The starting design is a nanobody that sits against a mostly helical patch of an ArsR family transcriptional regulator from Sphingomonadales. Everything here, structures and outcomes alike, comes from prediction and may not reflect real binding.

Target: MIPPLALPIVRRAILDLLEEIGGEHNHDTLTLQLRSLGHRVAARDVAEQLLWLGGAGLVHAEALGPYTVARVLADGRDVATGQLTVEGVSRHRTGD

Starting design: EVQLVESGGGLVQAGGSLRLSCVASGITLRNDLLAWYRQPPGNERDWVATIEDGKTYYADSVKGRFTVSRDNAKNTLYLQMNSLEPEDTATYYCWDTNNRIWGQGTLVTVSS

Here is the predicted structure of the unmutated complex.
């Protein structure tokens, strides 16, 4: 389980990856990338956060069998690039 | 100074094979989570394969036909592509998750 205080940070990391890479991603590949970047997340937690981001209108998320897939939407790209702020997604910046 | 450079793309007939290389300079690929993505003409980038350490992962569409590997001594990521199909036609990109860097891409065209 992702601790509640870490959820906004994990959501930010997901949007950053989706914006940088583009296209459709499944939760398993995102989990590998998040772990490699130092996040302590399980695949089921990442799938849940993709659905949360979908409910927030930042991604299009869809369950396809055992996988949750997502693609970033315009609002999600604006959050990733700092043009929009959404409650529940961290704005943790490395310098701005 | 820091870059990933793909090579090995080209024109091949369906059923054929190609081996792509991605050579890194200015960074070390060891211990990084590395991936291949491809972008078919007029479409978005699709995930193909990922390698971290010795563990490999593949999109369903390429399982059993493609093999990702890494040679740390040569600082190079490889993609062996067998039993190629016209649907594999795309520009193939290597991606280093930890450094957030792309290669320039190499075009693979599979003709019937």
């Amino acid at each position: 389980m992702i601790p509640p205080l870490a959820l906004p940070i994990v959501r930010r990391a997901i949007l950053d990856l989706l914006e940088e890479i583009g296209g459709e991603h499944n939760h398993d590949t995102l989990t590998l990338q998040l772990r490699s970047l130092g996040h302590r997340v399980a695949a089921r937690d990442v799938a849940e956060q993709l659905l949360w981001l979908g409910g927030a209108g930042l991604v299009h998320a869809e369950a396809l069998g055992p996988y949750t897939v997502a693609r970033v939407l315009a609002d999600g790209r604006d959050v990733a690039t700092g043009q929009l702020t959404v409650e529940g997604v961290s704005r943790h910046r490395t310098g701005d | 100074e820091v870059q990933l450079v793909e090579s090995g793309g080209g024109l091949v007939q369906a059923g054929g094979s190609l081996r792509l290389s991605c050579v890194a300079s200015g960074i070390t690929l060891r211990n990084d989570l590395l991936a291949w993505y491809r972008q078919p003409p007029g479409n978005e980038r699709d995930w193909v394969a990922t390698i971290e350490d010795g563990k490999t992962y593949y999109a369903d569409s390429v399982k059993g036909r493609f093999t990702v590997s890494r040679d740390n001594a040569k600082n190079t990521l490889y993609l062996q592509m067998n039993s190629l199909e016209p649907e594999d036609t795309a520009t193939y990109y290597c991606w280093d998750t930890n450094n957030r860097i792309w290669g320039q891409g190499t075009l693979v065209t599979v003709s019937s």

Numbering runs sequentially along each chain, not by an antibody scheme. The binder's Leu33 (CDR1) rests on target Leu32, Gln33 and Ser36, and Tyr57 (CDR2) also meets Leu32. In CDR3, Trp95 and Thr97 flank target Gln33, while Asn98 hydrogen-bonds to Ser36. From the framework, Tyr37 and Trp102 cover target Ile21, Trp47 lies on Thr29, and Glu44 forms a salt bridge with Arg71.

## Design 1: position 52

The Glu52Arg variant is predicted to bind far less favorably than the starting design. The CDR2 glutamate only grazes target Ser36, and with arginine the binder finds no reliable placement. A long, positive side chain may be unwelcome so near target Arg35.

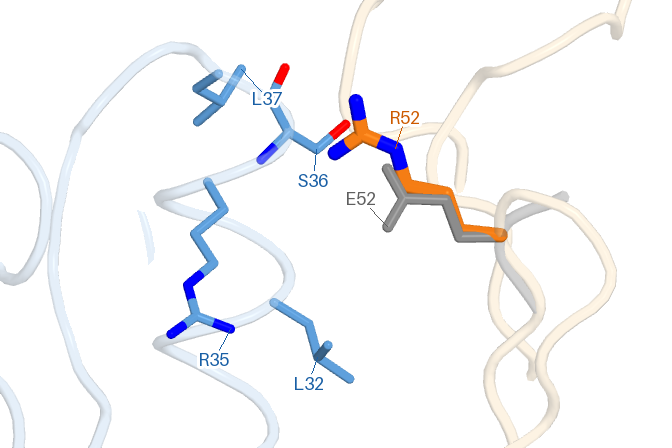
Glu52Arg overlaid on the earlier pose near target Arg35 and Ser36, with the old side chain gray, the new one orange and target residues blue. Dashes in these pictures mark polar contacts in a single prediction; the text follows the consensus of the predictions, so the two can differ.

## Design 2: positions 33 and 97

My short verdict on the prediction for Leu33Asn with Thr97Ile is much worse. Asparagine replaces a hydrophobic contact with target Leu32, while isoleucine removes a hydroxyl beside target Gln33. Either could explain why the pose becomes uncertain.

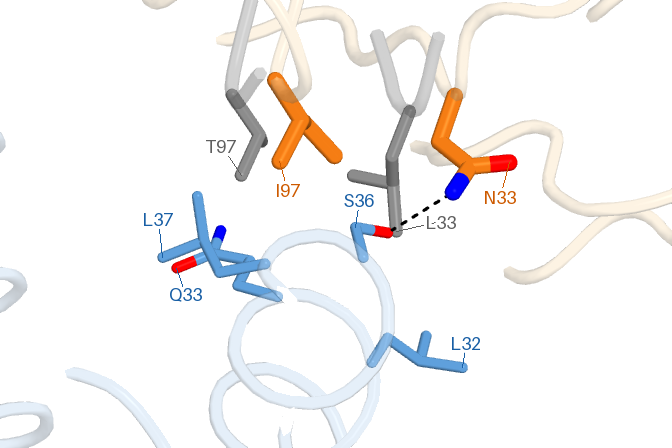
Leu33Asn and Thr97Ile with target Leu32, Gln33, Ser36 and Leu37.

## Design 3: positions 97 and 100

Should the binder carry Thr97Lys and Arg100Val, its predicted affinity falls sharply. Thr97 fits against target Gln33 and Leu37, where a long, charged lysine may be awkward. Arg100, also in CDR3, only skims target Asp16, Leu17, Glu20 and Leu37, but valine gives up its charge beside that acidic pair.

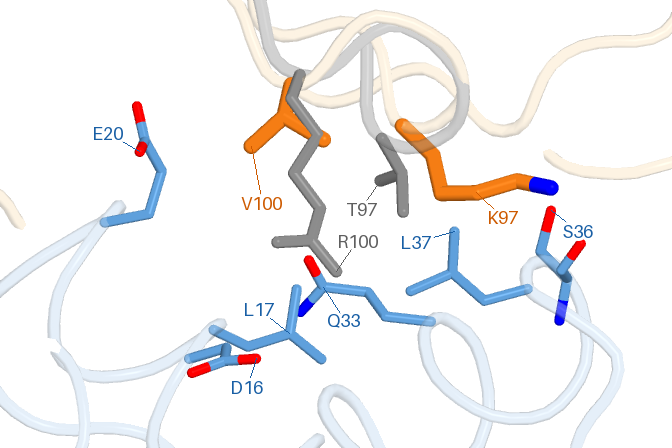
Thr97Lys and Arg100Val overlaid on the earlier pose near target Glu20, Gln33 and Leu37.

## Design 4: positions 57 and 97

Tyr57Phe with Thr97Val is expected to be a far poorer binder than the starting design. Both mutations largely preserve the shapes that meet target Leu32, Gln33 and Leu37, yet no dependable pose emerges. Each removes a hydroxyl, but neither hydroxyl has a hydrogen bond to the target, so the contacts offer little explanation.

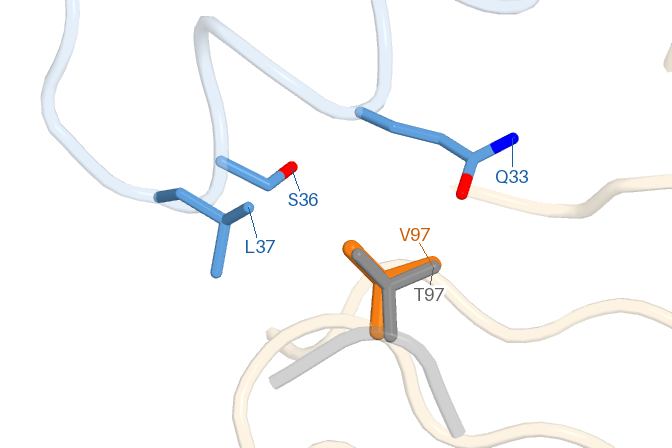
Thr97Val with target Gln33, Ser36 and Leu37.

## Design 5: positions 97 and 100

In silico, Thr97Ile with Arg100Tyr should greatly lower affinity. The binder loses a polar group beside target Gln33 and a positive charge near Asp16 and Glu20. The new interface is too uncertain to tell which matters more.

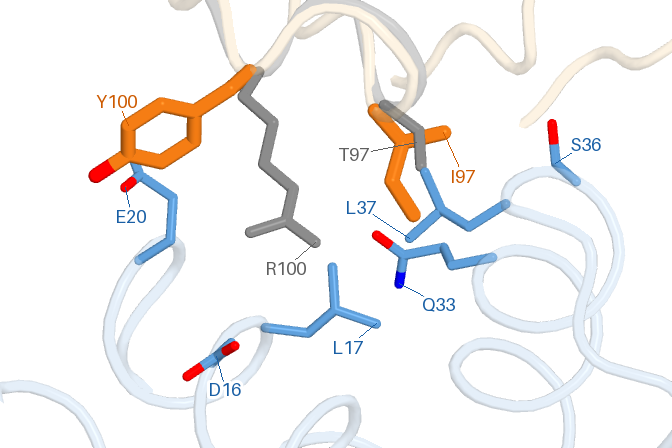
Thr97Ile and Arg100Tyr overlaid on the earlier pose near target Asp16, Glu20 and Gln33.

## Design 6: positions 97 and 100

Following Thr97His and Arg100Leu, the modelled complex is much less stable. Leucine might seem suited to target Leu17 and Leu37, but the binder never settles into place. The histidine ring may crowd target Gln33, or the arginine's charge may be missed.

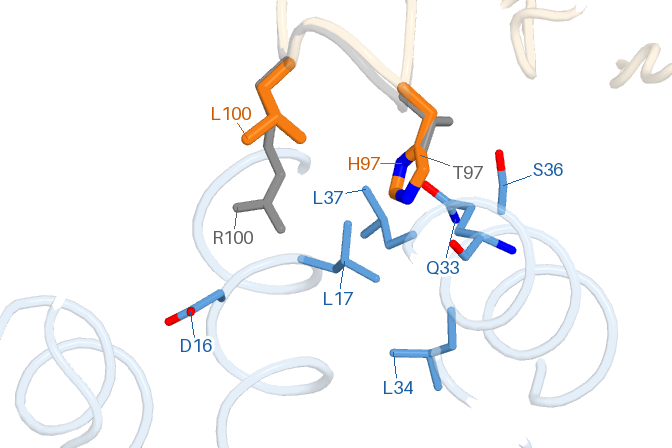
Thr97His and Arg100Leu overlaid on the earlier pose near target Leu17, Gln33 and Leu37.

## Design 7: positions 52 and 95

The variant with Glu52His and Trp95Tyr is computed to bind far less favorably. Trp95 lies against target Glu20 and Ile21 and hydrogen-bonds to Gln33. Tyrosine's smaller ring may not manage both jobs, though the histidine could equally be what unsettles the pose.

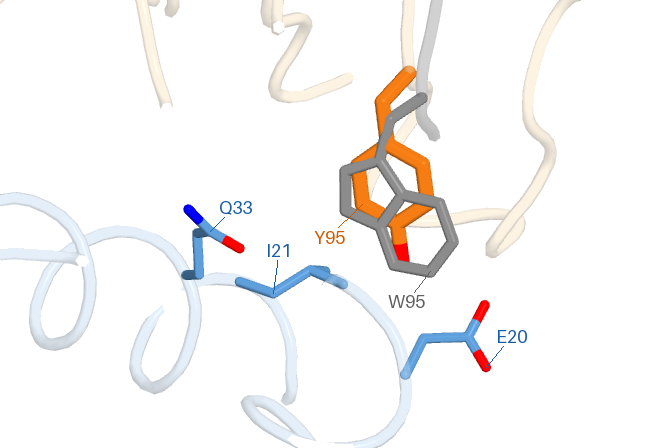
Trp95Tyr with target Glu20, Ile21 and Gln33.

## Design 8: positions 97 and 98

I would sum up the prediction for Thr97Glu with Asn98Ser as much worse. Asn98 hydrogen-bonds to both the side chain and backbone of target Ser36, which a shorter serine may struggle to reach. Glutamate, meanwhile, puts a charge beside hydrophobic target Leu37.

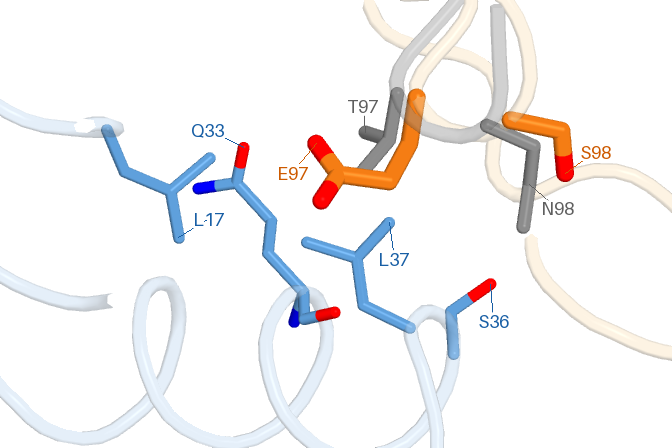
Thr97Glu and Asn98Ser overlaid on the earlier pose near target Gln33, Ser36 and Leu37.

## Design 9: position 97

Should the binder carry Thr97Ser alone, its expected affinity drops steeply. Serine keeps the hydroxyl and loses only a methyl group, yet the pose becomes unreliable. I infer that a hydroxyl is not enough, and that this residue must also fill the space against target Gln33.

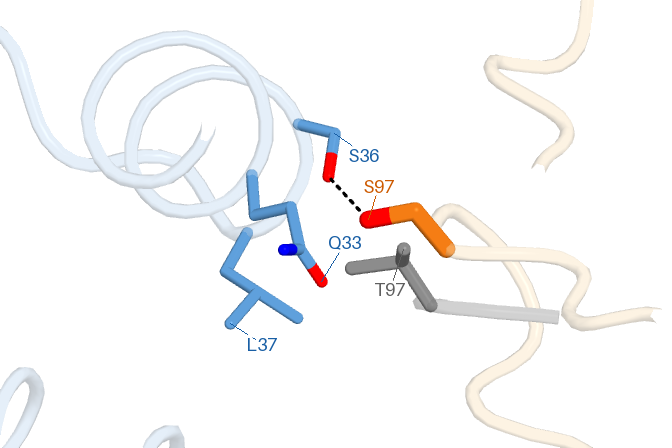
Thr97Ser with target Gln33, Ser36 and Leu37.

## Design 10: positions 57 and 95

Tyr57Ile with Trp95Asn is predicted to be a much weaker binder than the starting design. Two aromatic rings go at once, one from target Leu32 and one from Glu20 and Ile21. The lost surface plausibly explains why the binder has no clear seat.

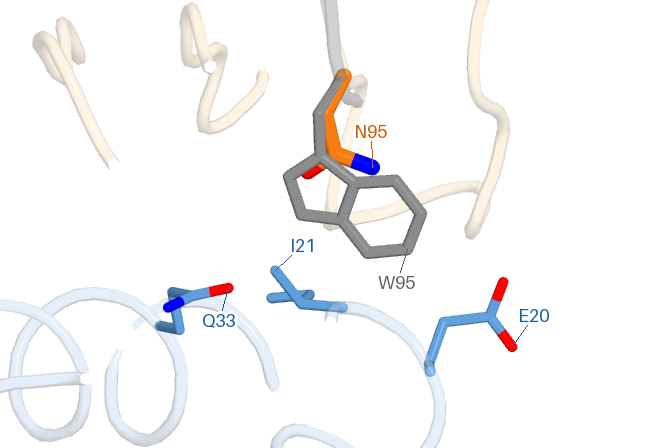
Trp95Asn overlaid on the earlier pose near target Glu20, Ile21 and Gln33.

## Design 11: positions 52 and 97

In silico, Glu52Gln with Thr97Asn should raise affinity, and this becomes the best design so far. Gln52 only brushes target Leu32 and Ser36. Asn97 gives up threonine's contact with target Leu37 but stays against Gln33, hydrogen-bonding to its backbone and side chain and to Ser36. An amide, being both donor and acceptor, suits these polar partners.

The neighbors adjust too. Binder Tyr37 takes over from Trp95 in hydrogen-bonding to target Gln33, Arg100 settles on Leu37, and Trp102 bonds to the backbone of Glu20, while Asn98 loses its bond to the Ser36 side chain. Asn97 looks like the main contributor, but this pair alone cannot show that.

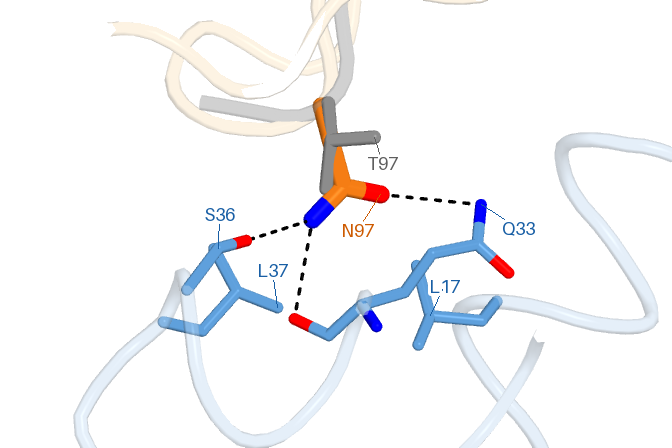
Thr97Asn with target Gln33, Ser36 and Leu37.

## Design 12: position 97

Following Asn97Tyr, the predicted complex is far less stable than with the best design so far. The amide that bonds to target Gln33 and Ser36 is gone, and no trustworthy pose remains. Tyrosine is probably too bulky, with its hydroxyl too far out to substitute.

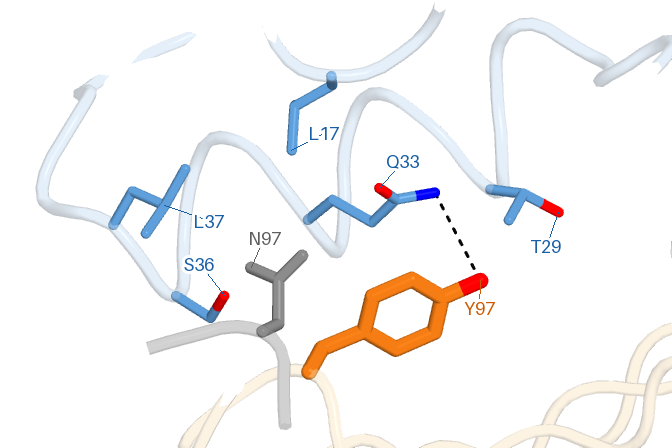
Asn97Tyr with target Gln33, Ser36 and Leu37.

## Design 13: position 52

The Gln52Val variant is predicted to bind more favorably than the best design so far, so Val52 is carried forward alongside Asn97. Glutamine's glancing contacts with target Leu32 and Ser36 disappear, and valine makes no lasting contact of its own. Direct contacts therefore do not explain the gain; perhaps a compact, branched side chain steadies CDR2.

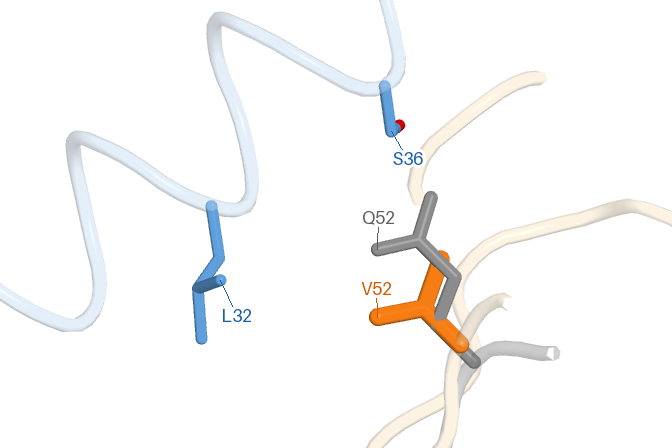
Gln52Val with target Leu32 and Ser36.

## Design 14: positions 95 and 98

For Trp95Lys with Asn98His, the prediction comes down to much worse. In the best design so far, Trp95 covers target Ile21, and Asn98 again bonds to both the backbone and side chain of Ser36. Lysine lacks the broad hydrophobic face, and histidine may not match the amide's geometry.

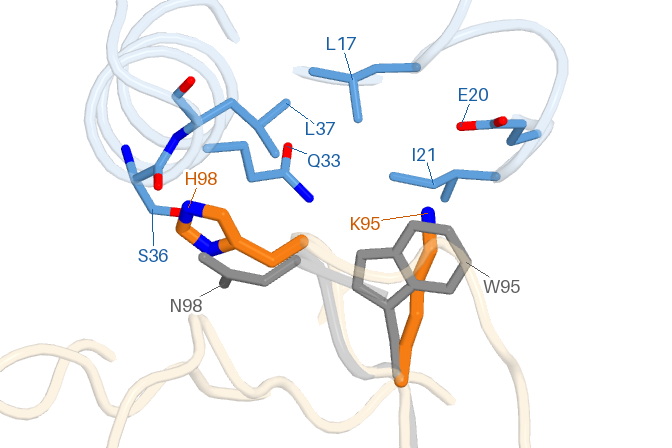
Trp95Lys and Asn98His overlaid on the earlier pose near target Ile21 and Ser36.

## Design 15: position 57

Should the binder carry Tyr57His, its predicted affinity holds about steady. Histidine rests on target Leu32 as tyrosine does, suggesting that a smaller ring can serve here. With no gain, Tyr57 stays.

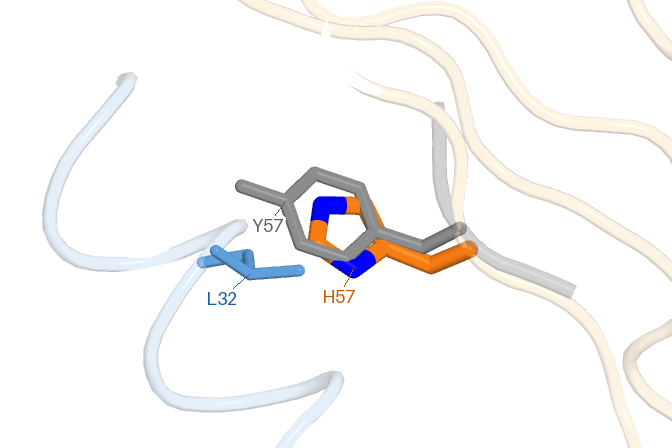
Tyr57His with target Leu32.

## Design 16: positions 57 and 100

Tyr57Ala with Arg100Lys is expected to be a far poorer binder than the best design so far. Alanine removes the ring on target Leu32. Arg100 by now lies along target Leu17 and Leu37 and forms a salt bridge with Glu20; lysine keeps the charge but lacks the flat guanidinium group. Either loss could leave the pose undefined.

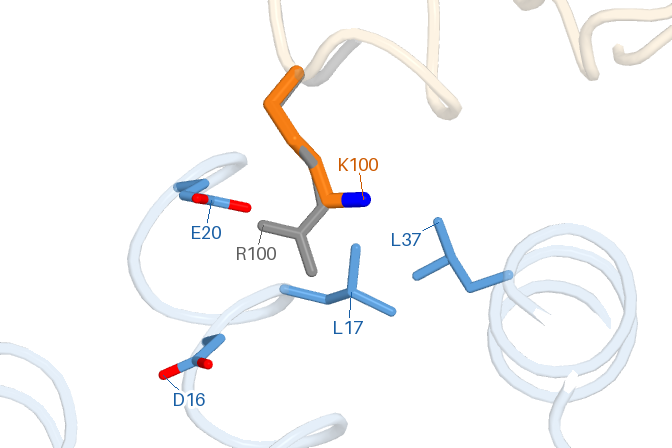
Arg100Lys overlaid on the earlier pose near target Leu17, Glu20 and Leu37.

## Design 17: positions 97 and 98

In silico, Asn97Glu with Asn98Arg should lower affinity drastically. Both amides that hold target Gln33 and Ser36 become longer, charged side chains. These probably fit the neutral patch poorly, though no convincing pose remains to show how.

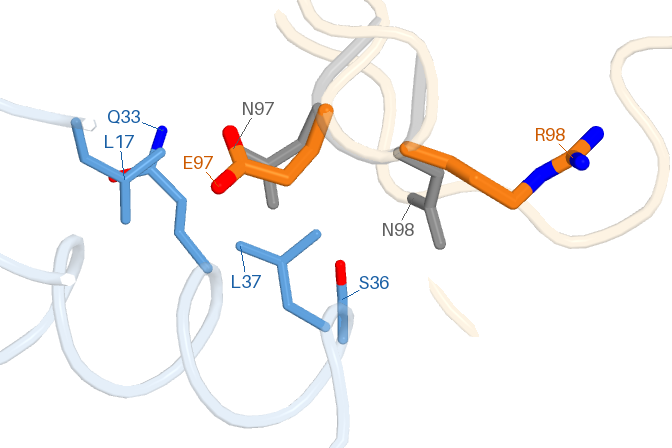
Asn97Glu and Asn98Arg overlaid on the earlier pose near target Gln33 and Ser36.

## Design 18: position 97

Following Asn97Thr, the computed complex is much less stable. Restoring the original threonine, with Val52 retained, removes the amide bonded to target Gln33 and Ser36 and leaves the placement uncertain. This isolates position 97 and shows that, in this background, the prediction depends heavily on asparagine.

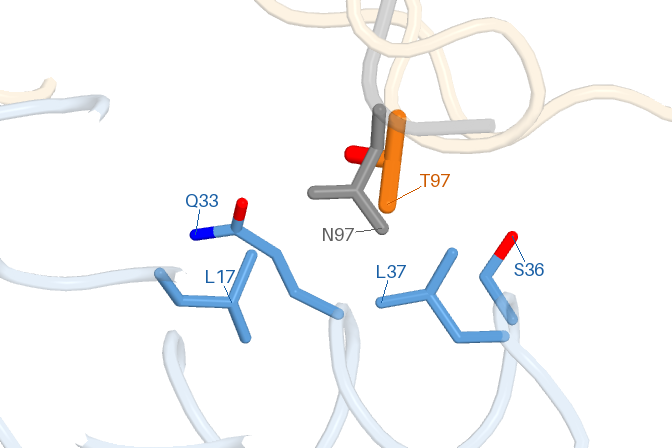
Asn97Thr with target Gln33, Ser36 and Leu37.

## What the target wants

The best overall is design 13, which differs from the start by Glu52Val and Thr97Asn. It is predicted to bind far better than the starting design, with moderate confidence in its interface.

Final design: EVQLVESGGGLVQAGGSLRLSCVASGITLRNDLLAWYRQPPGNERDWVATIVDGKTYYADSVKGRFTVSRDNAKNTLYLQMNSLEPEDTATYYCWDNNNRIWGQGTLVTVSS

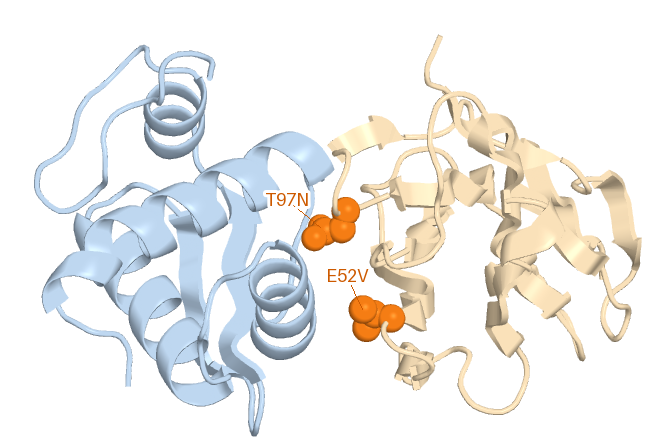
The whole final complex, with the target pale blue, the binder pale orange and the side chains at 52 and 97 as orange spheres.

The predictions favor short, neutral amides at binder positions 97 and 98, hydrogen-bonding to target Gln33 and Ser36. Around them, Trp95 covers target Ile21, Leu33 and a ring at 57 (tyrosine or histidine) meet Leu32, and Arg100 spans Leu17, Leu37 and Glu20. The preferences at 33, 95, 98 and 100 are less certain, since those positions change only in pairs. Framework Tyr37, Glu44, Trp47 and Trp102 complete the interface but are never varied.

At binder position 52, the predictions favor a compact, neutral valine and disfavor arginine. They also argue against shrinking Trp95 or replacing Arg100 and, most clearly, against trading the amide at 97 for a small hydroxyl or a bulky ring.